# Side-chain replacements at the interface of a nanobody and a bacterial target

The starting design was a 115-residue nanobody (VHH) that lay across a strand and neighbouring loops of its target, an AMP-activated protein kinase glycogen-binding domain-containing protein from a Gemmatimonadota bacterium.

Target sequence: MRNPTPRRPPTWDPVQRGRAPAAADGEATLAPQIEIRPAGDRGVRLLVRAPGASSVELAADFTDWHPVMLERVMEEGAWQLLLPVASGLHRLNVRIDGGKWIAPAGTTRSADEFGSEVGIVAVP

Starting design: QVQLQESGGGLVQAGGSLRLSCAVSGISVRNRNMYWYRQAPGKQRELVAIILDVGIANYADSAKGRFTISRDNTKNTVYLQMDNLKPEDTAVYYCNAWADGNEYWGQGTQVTVSS

Computed backbone of the complex, before any changes:
């Protein structure tokens, strides 16, 4: 029996407040970009590029939607989290410098039942 | 100076248990992602477990249900409890962390599981 994917809480979206659809504007600006890279045989490296950021947080189904801090790496503007994430589709958001939660560039964007955007990534 | 030091490895029969420890100095394990890796002879180093800064753990499929990562913030120490050990768990186990853009590794502790 496979483990069910944790469900995003119905009230999860700390910054969606009657604002114009910011997703298009976020995509058109210096929005953070996420990449999924292999990290050995059984791990993945989630790499987020966010030039000028002082902090980057990730909330995802594999974090039970708790915000987690990404690690700054030596590459300028680069942040990472390494974890053994199951293959398949996963949902996530990122937050730069304590700002709003967004679906980063490099994801397929999807609206939840409350109109908030979440990023979908494929983990091979 | 950041230092990670693993201990608790050894020889154990299949089905047995070991608890590995990673004593950390120079950085805090509190509110920090902490990692366990292993490397079997002739294989690439593989990620086994992570404890996220918020205390949630993730495990490789090979470890799920058998291994538990935890931390003790007062001792500045991370643990890997390994139960129901199998010969394929034989490897050097490494503790790992990132701080201020730098990656840190411990020296490793050998775990050998006999059939």

Numbering runs sequentially along each chain and follows no antibody scheme. The binder's CDR1 met target Met69 and Leu82, while framework Leu47 rested on target Leu83 and Pro84. CDR2 spread from these last residues to the target loop spanning Phe62 to Met69, and CDR3 reached target Glu71 to Val73 and Gln80. All structures and outcomes described here came from computation, and none was measured experimentally.

## 1. Position 53

The first design carried p.Asp53Tyr in CDR2, where aspartate packed against target Val68 and Met69 and hydrogen-bonded to the Met69 backbone. It ranked lower than the starting design, and no reliable pose emerged. A large ring probably could not fit where a short polar group had approached the target's main chain.

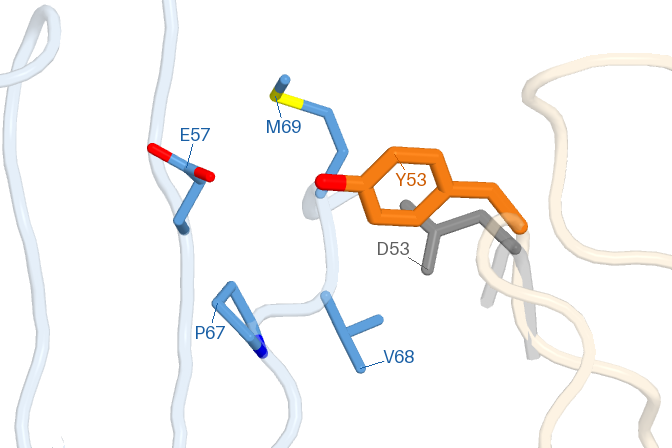
The site of p.Asp53Tyr near target Pro67, Val68 and Met69, with the old side chain gray, the new one orange and target residues blue. Dashes in these pictures mark polar contacts in a single prediction; the text goes by what most predictions agree on, which may be fewer bonds.

## 2. Position 50

The replacement p.Ile50Arg altered a CDR2 residue that rested on target Leu83. Predicted binding was weaker, and the nanobody's placement became uncertain. Arginine may have been too long and too costly to bury against a hydrocarbon surface.

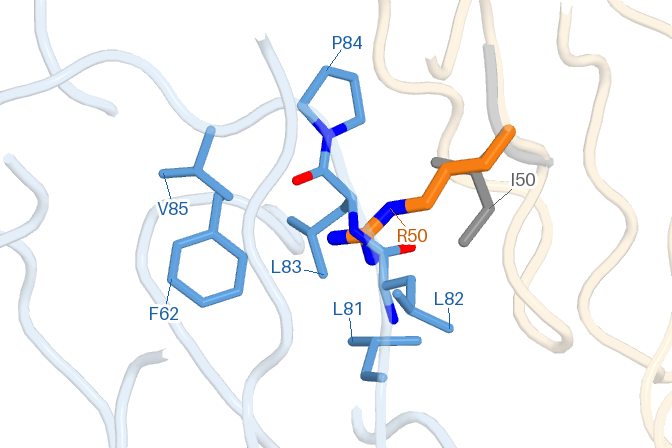
The replacement p.Ile50Arg, laid onto the earlier pose, near target Leu83 and Pro84.

## 3. Position 33

In CDR1, p.Asn33Glu exchanged an amide that hydrogen-bonded to the backbone of target Met69. The change was predicted to be harmful and left no dependable model of the complex. Glutamate is longer and cannot donate a side-chain hydrogen bond, so it probably failed to reproduce that contact.

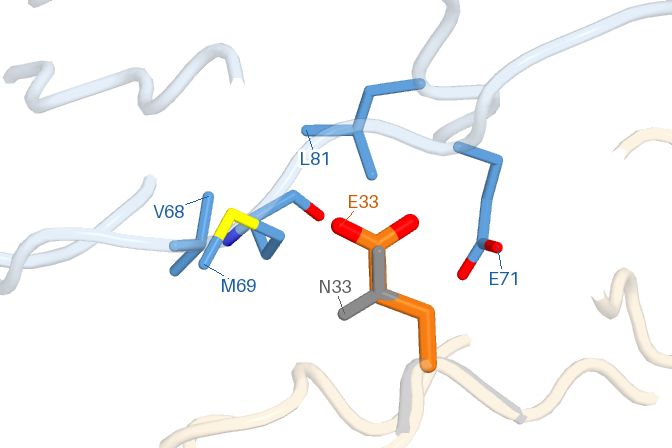
The replacement p.Asn33Glu, laid onto the earlier pose, near target Met69 and Glu71.

## 4. Position 59

The CDR2 tyrosine changed by p.Tyr59Ile only grazed target Pro84. This replacement was predicted to be harmless but brought no advantage, and it was not kept. Isoleucine made the same marginal contact, while binder Asn58 gained packing against target Leu83. The position appeared too peripheral to matter much.

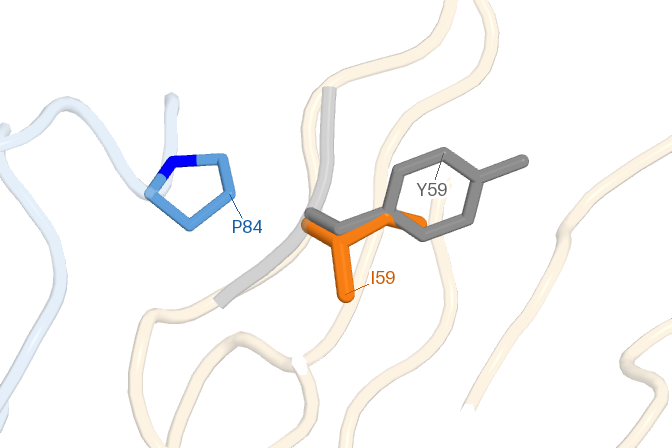
The replacement p.Tyr59Ile beside target Pro84.

## 5. Position 33

With p.Asn33Thr, a hydroxyl-bearing side chain took the place of the amide bonded to the target Met69 backbone. The design ranked lower and could not be positioned with confidence. Since threonine is neutral, the charge of glutamate could not explain both losses here, and the reach and geometry of asparagine seemed the likelier requirement.

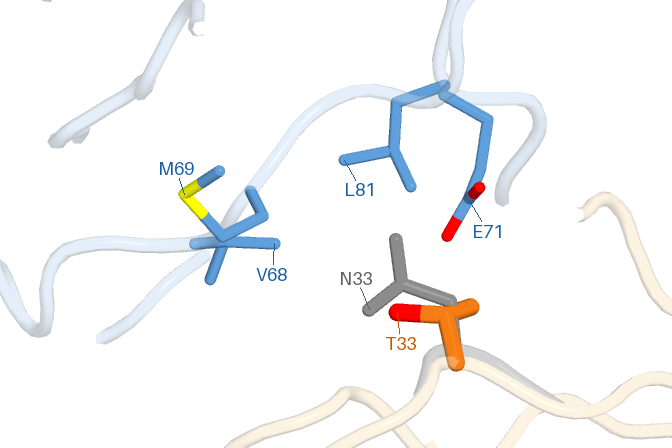
The replacement p.Asn33Thr near target Val68, Met69 and Glu71.

## 6. Position 52

Next came p.Leu52Glu, at a CDR2 leucine nestled among target Thr63, Val68 and Leu81. Predicted binding weakened, with no trustworthy pose. A carboxylate in this largely nonpolar patch would presumably lose its water without gaining a compensating partner.

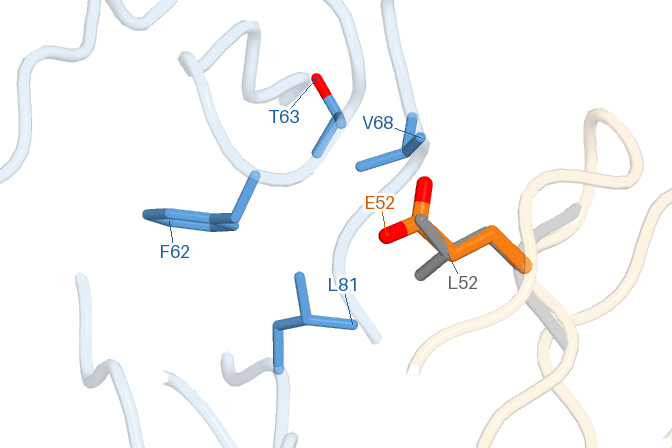
The replacement p.Leu52Glu, laid onto the earlier pose, among target Phe62, Thr63, Val68 and Leu81.

## 7. Position 56

The replacement p.Ile56His concerned a CDR2 residue that leaned on target His66. The ranking was essentially unchanged, and the starting design remained the running best. Histidine lay against target Thr63 and Asp64 instead, apparently trading one loop contact for others of similar worth.

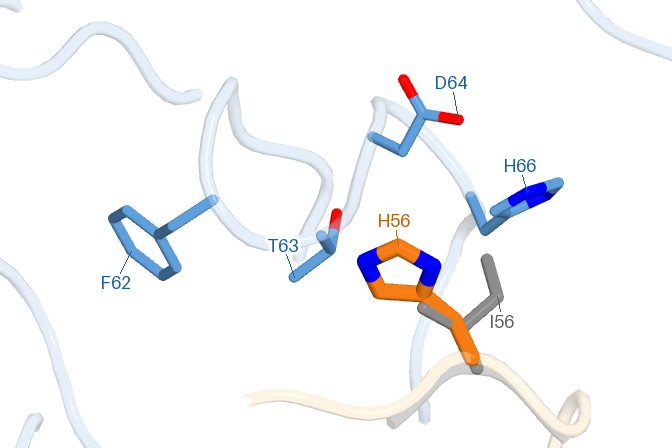
The replacement p.Ile56His beside target Thr63, Asp64 and His66.

## 8. Positions 33, 35, 56 and 59

This design combined p.Asn33Tyr, p.Tyr35Ile, p.Ile56Asn and p.Tyr59Val. The original residues had, respectively, bonded to the target Met69 backbone, packed on Leu82, packed on His66 and brushed Pro84. Together the changes were predicted to be harmful, and the binding mode was unresolved. Losing Asn33 was a plausible cause, given the earlier single replacements, but the individual effects could not be separated.

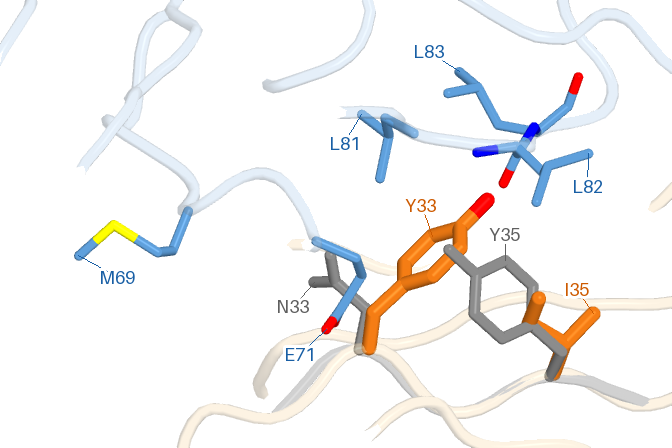
The replacements p.Asn33Tyr and p.Tyr35Ile, laid onto the earlier pose, near target Met69, Glu71 and Leu82.

## 9. Position 101

In CDR3, p.Gly101Ala added a methyl group to a residue whose backbone hydrogen-bonded to that of target Arg72. Predicted binding was stronger, and this design became the running best. Alanine packed against target Arg72, Val73 and Met74, although the backbone bond was no longer evident. The methyl probably filled a small gap and may also have restrained the loop.

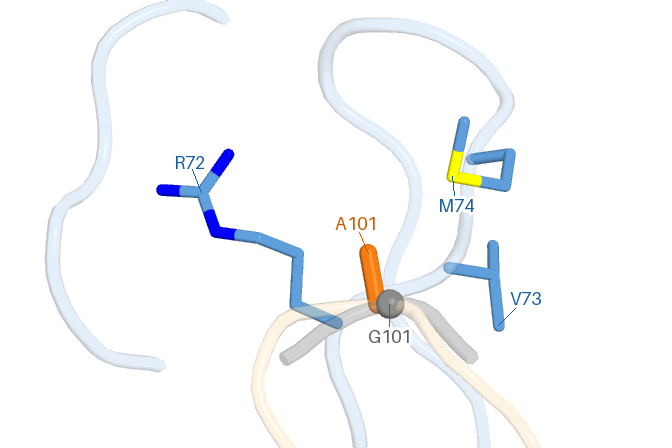
The replacement p.Gly101Ala against target Arg72, Val73 and Met74.

## 10. Positions 35, 54, 58 and 102

The Ala101 design then received p.Tyr35His, p.Val54Phe, p.Asn58Met and p.Asn102Tyr. Binder Tyr35 had touched target Leu82, Val54 had touched His66 and Val68, Asn58 had rested on Pro84, and Asn102 had only just reached Met74. The combination ranked far lower and yielded no credible pose. Crowding by the added rings or poorer packing at position 35 might have contributed, but no single cause could be assigned.

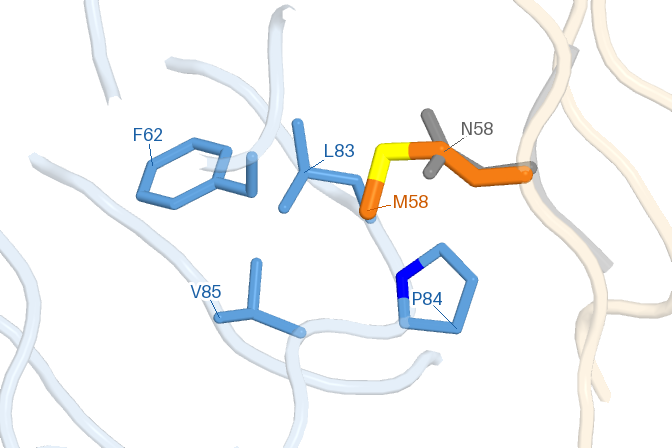
The replacement p.Asn58Met near target Phe62, Leu83 and Pro84.

## 11. Position 53

The replacement p.Asp53Asn removed the charge from a residue that packed on target Val68 and bonded to the Met69 backbone. It was predicted to be neutral and was not carried forward. Asparagine kept both interactions and also packed on Met69, while binder Leu47 lost touch with target Pro84. Size and hydrogen bonding therefore seemed to matter more here than charge.

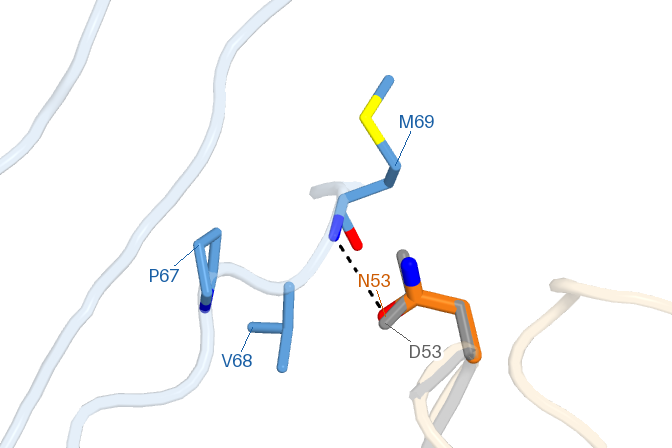
The replacement p.Asp53Asn beside target Val68 and Met69.

## 12. Position 103

In the running best, CDR3 Glu103 formed a salt bridge with target Arg42, and p.Ile103 denoted its exchange for isoleucine (p.Glu103Ile). Predicted binding was much weaker, and the complex lacked a well-defined arrangement. Isoleucine cannot pair with arginine, which suggested that the charge pair had helped to secure this design.

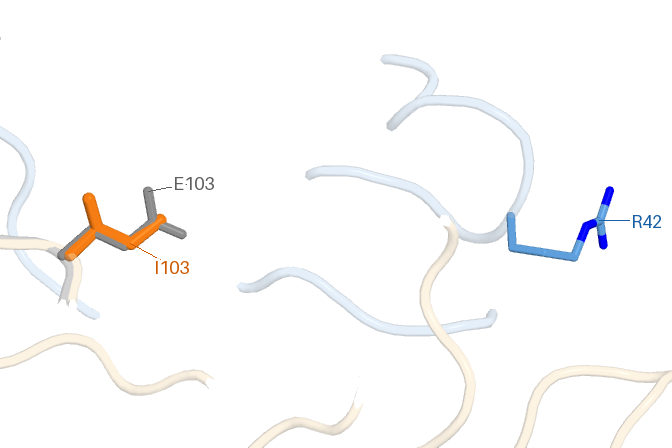
The replacement p.Glu103Ile near target Arg42.

## 13. Position 53

With p.Asp53Phe, a nonpolar ring replaced the aspartate that contacted target Val68 and the Met69 backbone. The design ranked far below the running best, without a convincing pose. Both aromatic residues had now fared poorly where asparagine was tolerated, consistent with a tight site requiring a small hydrogen-bonding group.

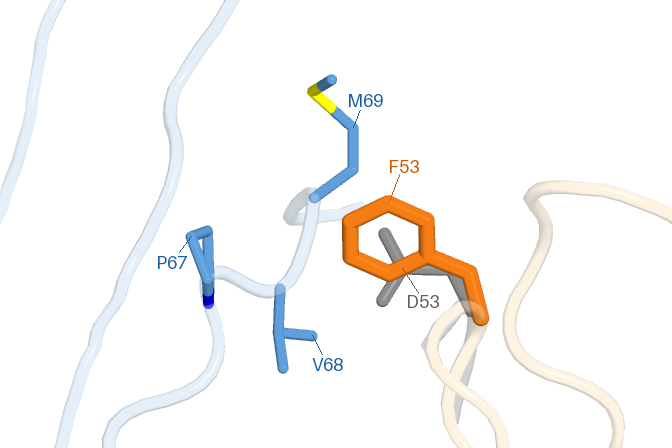
The replacement p.Asp53Phe near target Pro67, Val68 and Met69.

## 14. Position 96

The CDR3 asparagine altered by p.Asn96Val had no persistent contact with the target. The design ranked about level with the running best and was set aside. Valine likewise made no steady contact, but binder Trp98 gained target Leu82 and lost Val73. Hydrogen bonds from binder Tyr37 to target Arg42 and between the backbones of binder Leu47 and target Asp41 also disappeared. The contacts did not explain why these losses cost so little.

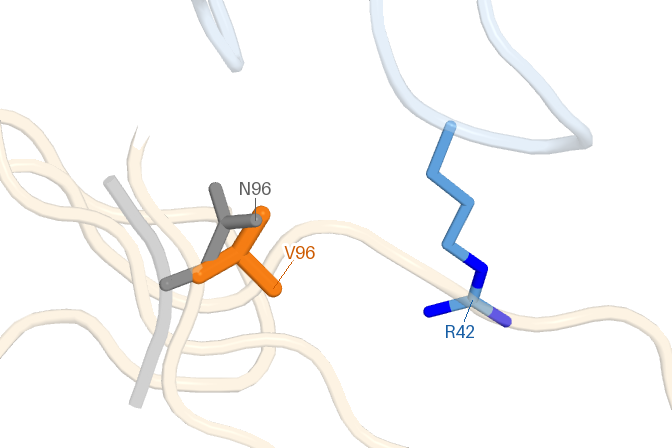
The replacement p.Asn96Val, shown with target Arg42.

## 15. Positions 54, 56, 98 and 101

This design brought together p.Val54Ser, p.Ile56Thr, p.Trp98His and p.Ala101Lys. In CDR2, Val54 had packed on target His66 and Val68, and Ile56 on Thr63, Asp64 and His66. In CDR3, Trp98 had covered target Glu71, Val73 and Gln80, and Ala101 had met Arg72 to Met74. The set was predicted to be very harmful, and no pose could be trusted. Every change increased polarity, so a broad loss of hydrophobic packing was plausible, though none was tested alone.

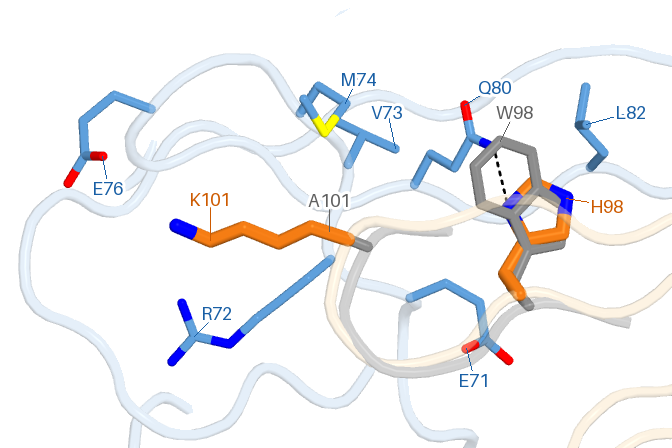
The replacements p.Trp98His and p.Ala101Lys near target Glu71, Arg72, Val73, Met74 and Gln80.

## 16. Position 35

The replacement p.Tyr35Trp enlarged the CDR1 ring that lay on target Leu82. Predicted binding was much stronger, and the design, which retained Ala101, became the running best. Tryptophan packed against target Glu71 and Leu81 and hydrogen-bonded to the Leu82 backbone. Binder Asn58 regained a bond to the target Phe62 backbone, while binder Leu52 lost contact with target Leu81. The indole probably suited the site because it offered both a broad face and an NH donor for the strand's edge.

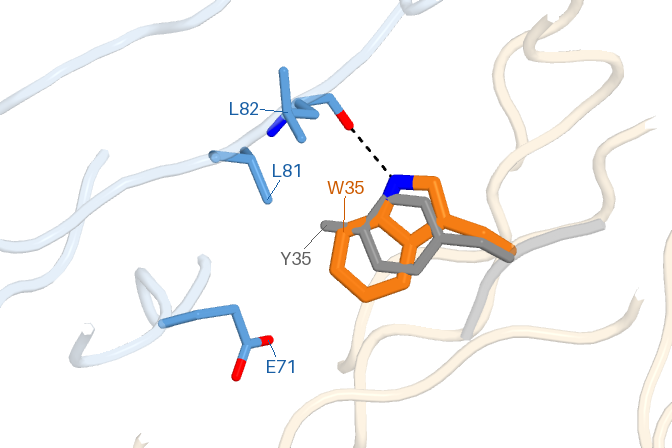
The replacement p.Tyr35Trp against target Glu71, Leu81 and Leu82.

## 17. Positions 50, 54, 56 and 58

CDR2 of the Trp35 design was changed by p.Ile50Pro, p.Val54Met, p.Ile56Leu and p.Asn58Leu. Binder Ile50 had touched target Leu83, Val54 and Ile56 had touched His66, and Asn58 had bonded to the Phe62 backbone and packed on Pro84. The combination was predicted to be helpful and became the running best.

Binder Pro50 and Leu58 both packed on target Leu83 and Pro84, Met54 stayed on His66, and Leu56 moved to Thr63. An unfavourable approach between the like charges of binder Glu46 and target Asp41 also vanished. Fuller nonpolar coverage may have outweighed the lost Phe62 bond, but the gain could be credited only to the whole set.

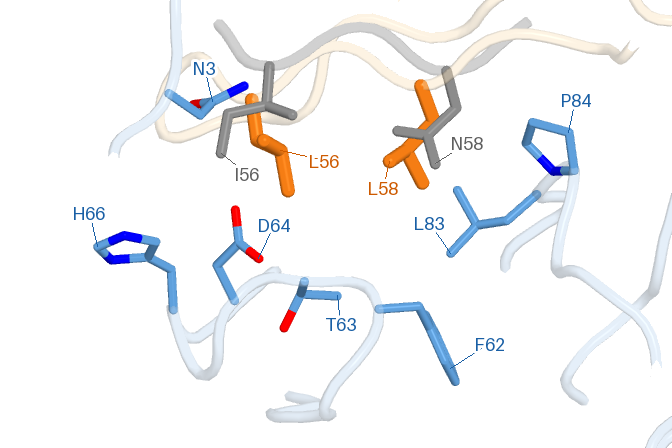
The replacements p.Ile56Leu and p.Asn58Leu near target Thr63, His66, Leu83 and Pro84.

## The final design and the target's preferences

Design 17 was the best overall and ranked far higher than the starting design, with a confidently modelled interface. It carried p.Tyr35Trp, p.Ile50Pro, p.Val54Met, p.Ile56Leu, p.Asn58Leu and p.Gly101Ala.

Final design: QVQLQESGGGLVQAGGSLRLSCAVSGISVRNRNMWWYRQAPGKQRELVAPILDMGLALYADSAKGRFTISRDNTKNTVYLQMDNLKPEDTAVYYCNAWADANEYWGQGTQVTVSS

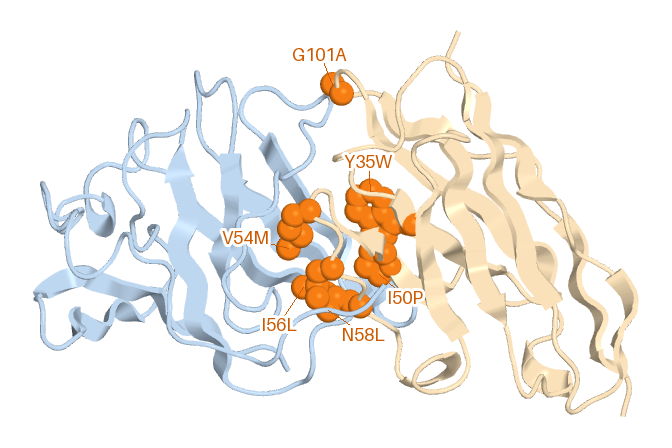
The final complex, with the target pale blue, the binder pale orange and side chains that differ from the start as orange spheres.

The predictions favoured a binder that combined nonpolar packing with well-placed hydrogen bonds to the target's backbone. Tryptophan at binder position 35 gave the largest gain, bonding to target Leu82 while covering Glu71 and Leu81. Target Met69 called for short polar partners: asparagine at 33, which finally also bonded to target Glu71, and aspartate or asparagine at 53.

Around these anchors, binder Leu47, Pro50 and Leu58 covered target Leu83 and Pro84, and Leu52 lay on target Val68. Binder Met54 and Leu56 met the target's His66 and Thr63, although position 56 had also accepted histidine. In CDR3, Trp98 and the small Ala101 covered target Glu71 to Val73, with alanine preferred to glycine. Glu103 appeared worth retaining, even though its salt bridge to target Arg42 was not among the final contacts. Positions 59 and 96 tolerated the single replacements tried.

The changes the predictions argued against were charged side chains at 50 or 52, aromatic rings at 53, giving up asparagine at 33, and exchanging the acid at 103 for a hydrophobic residue.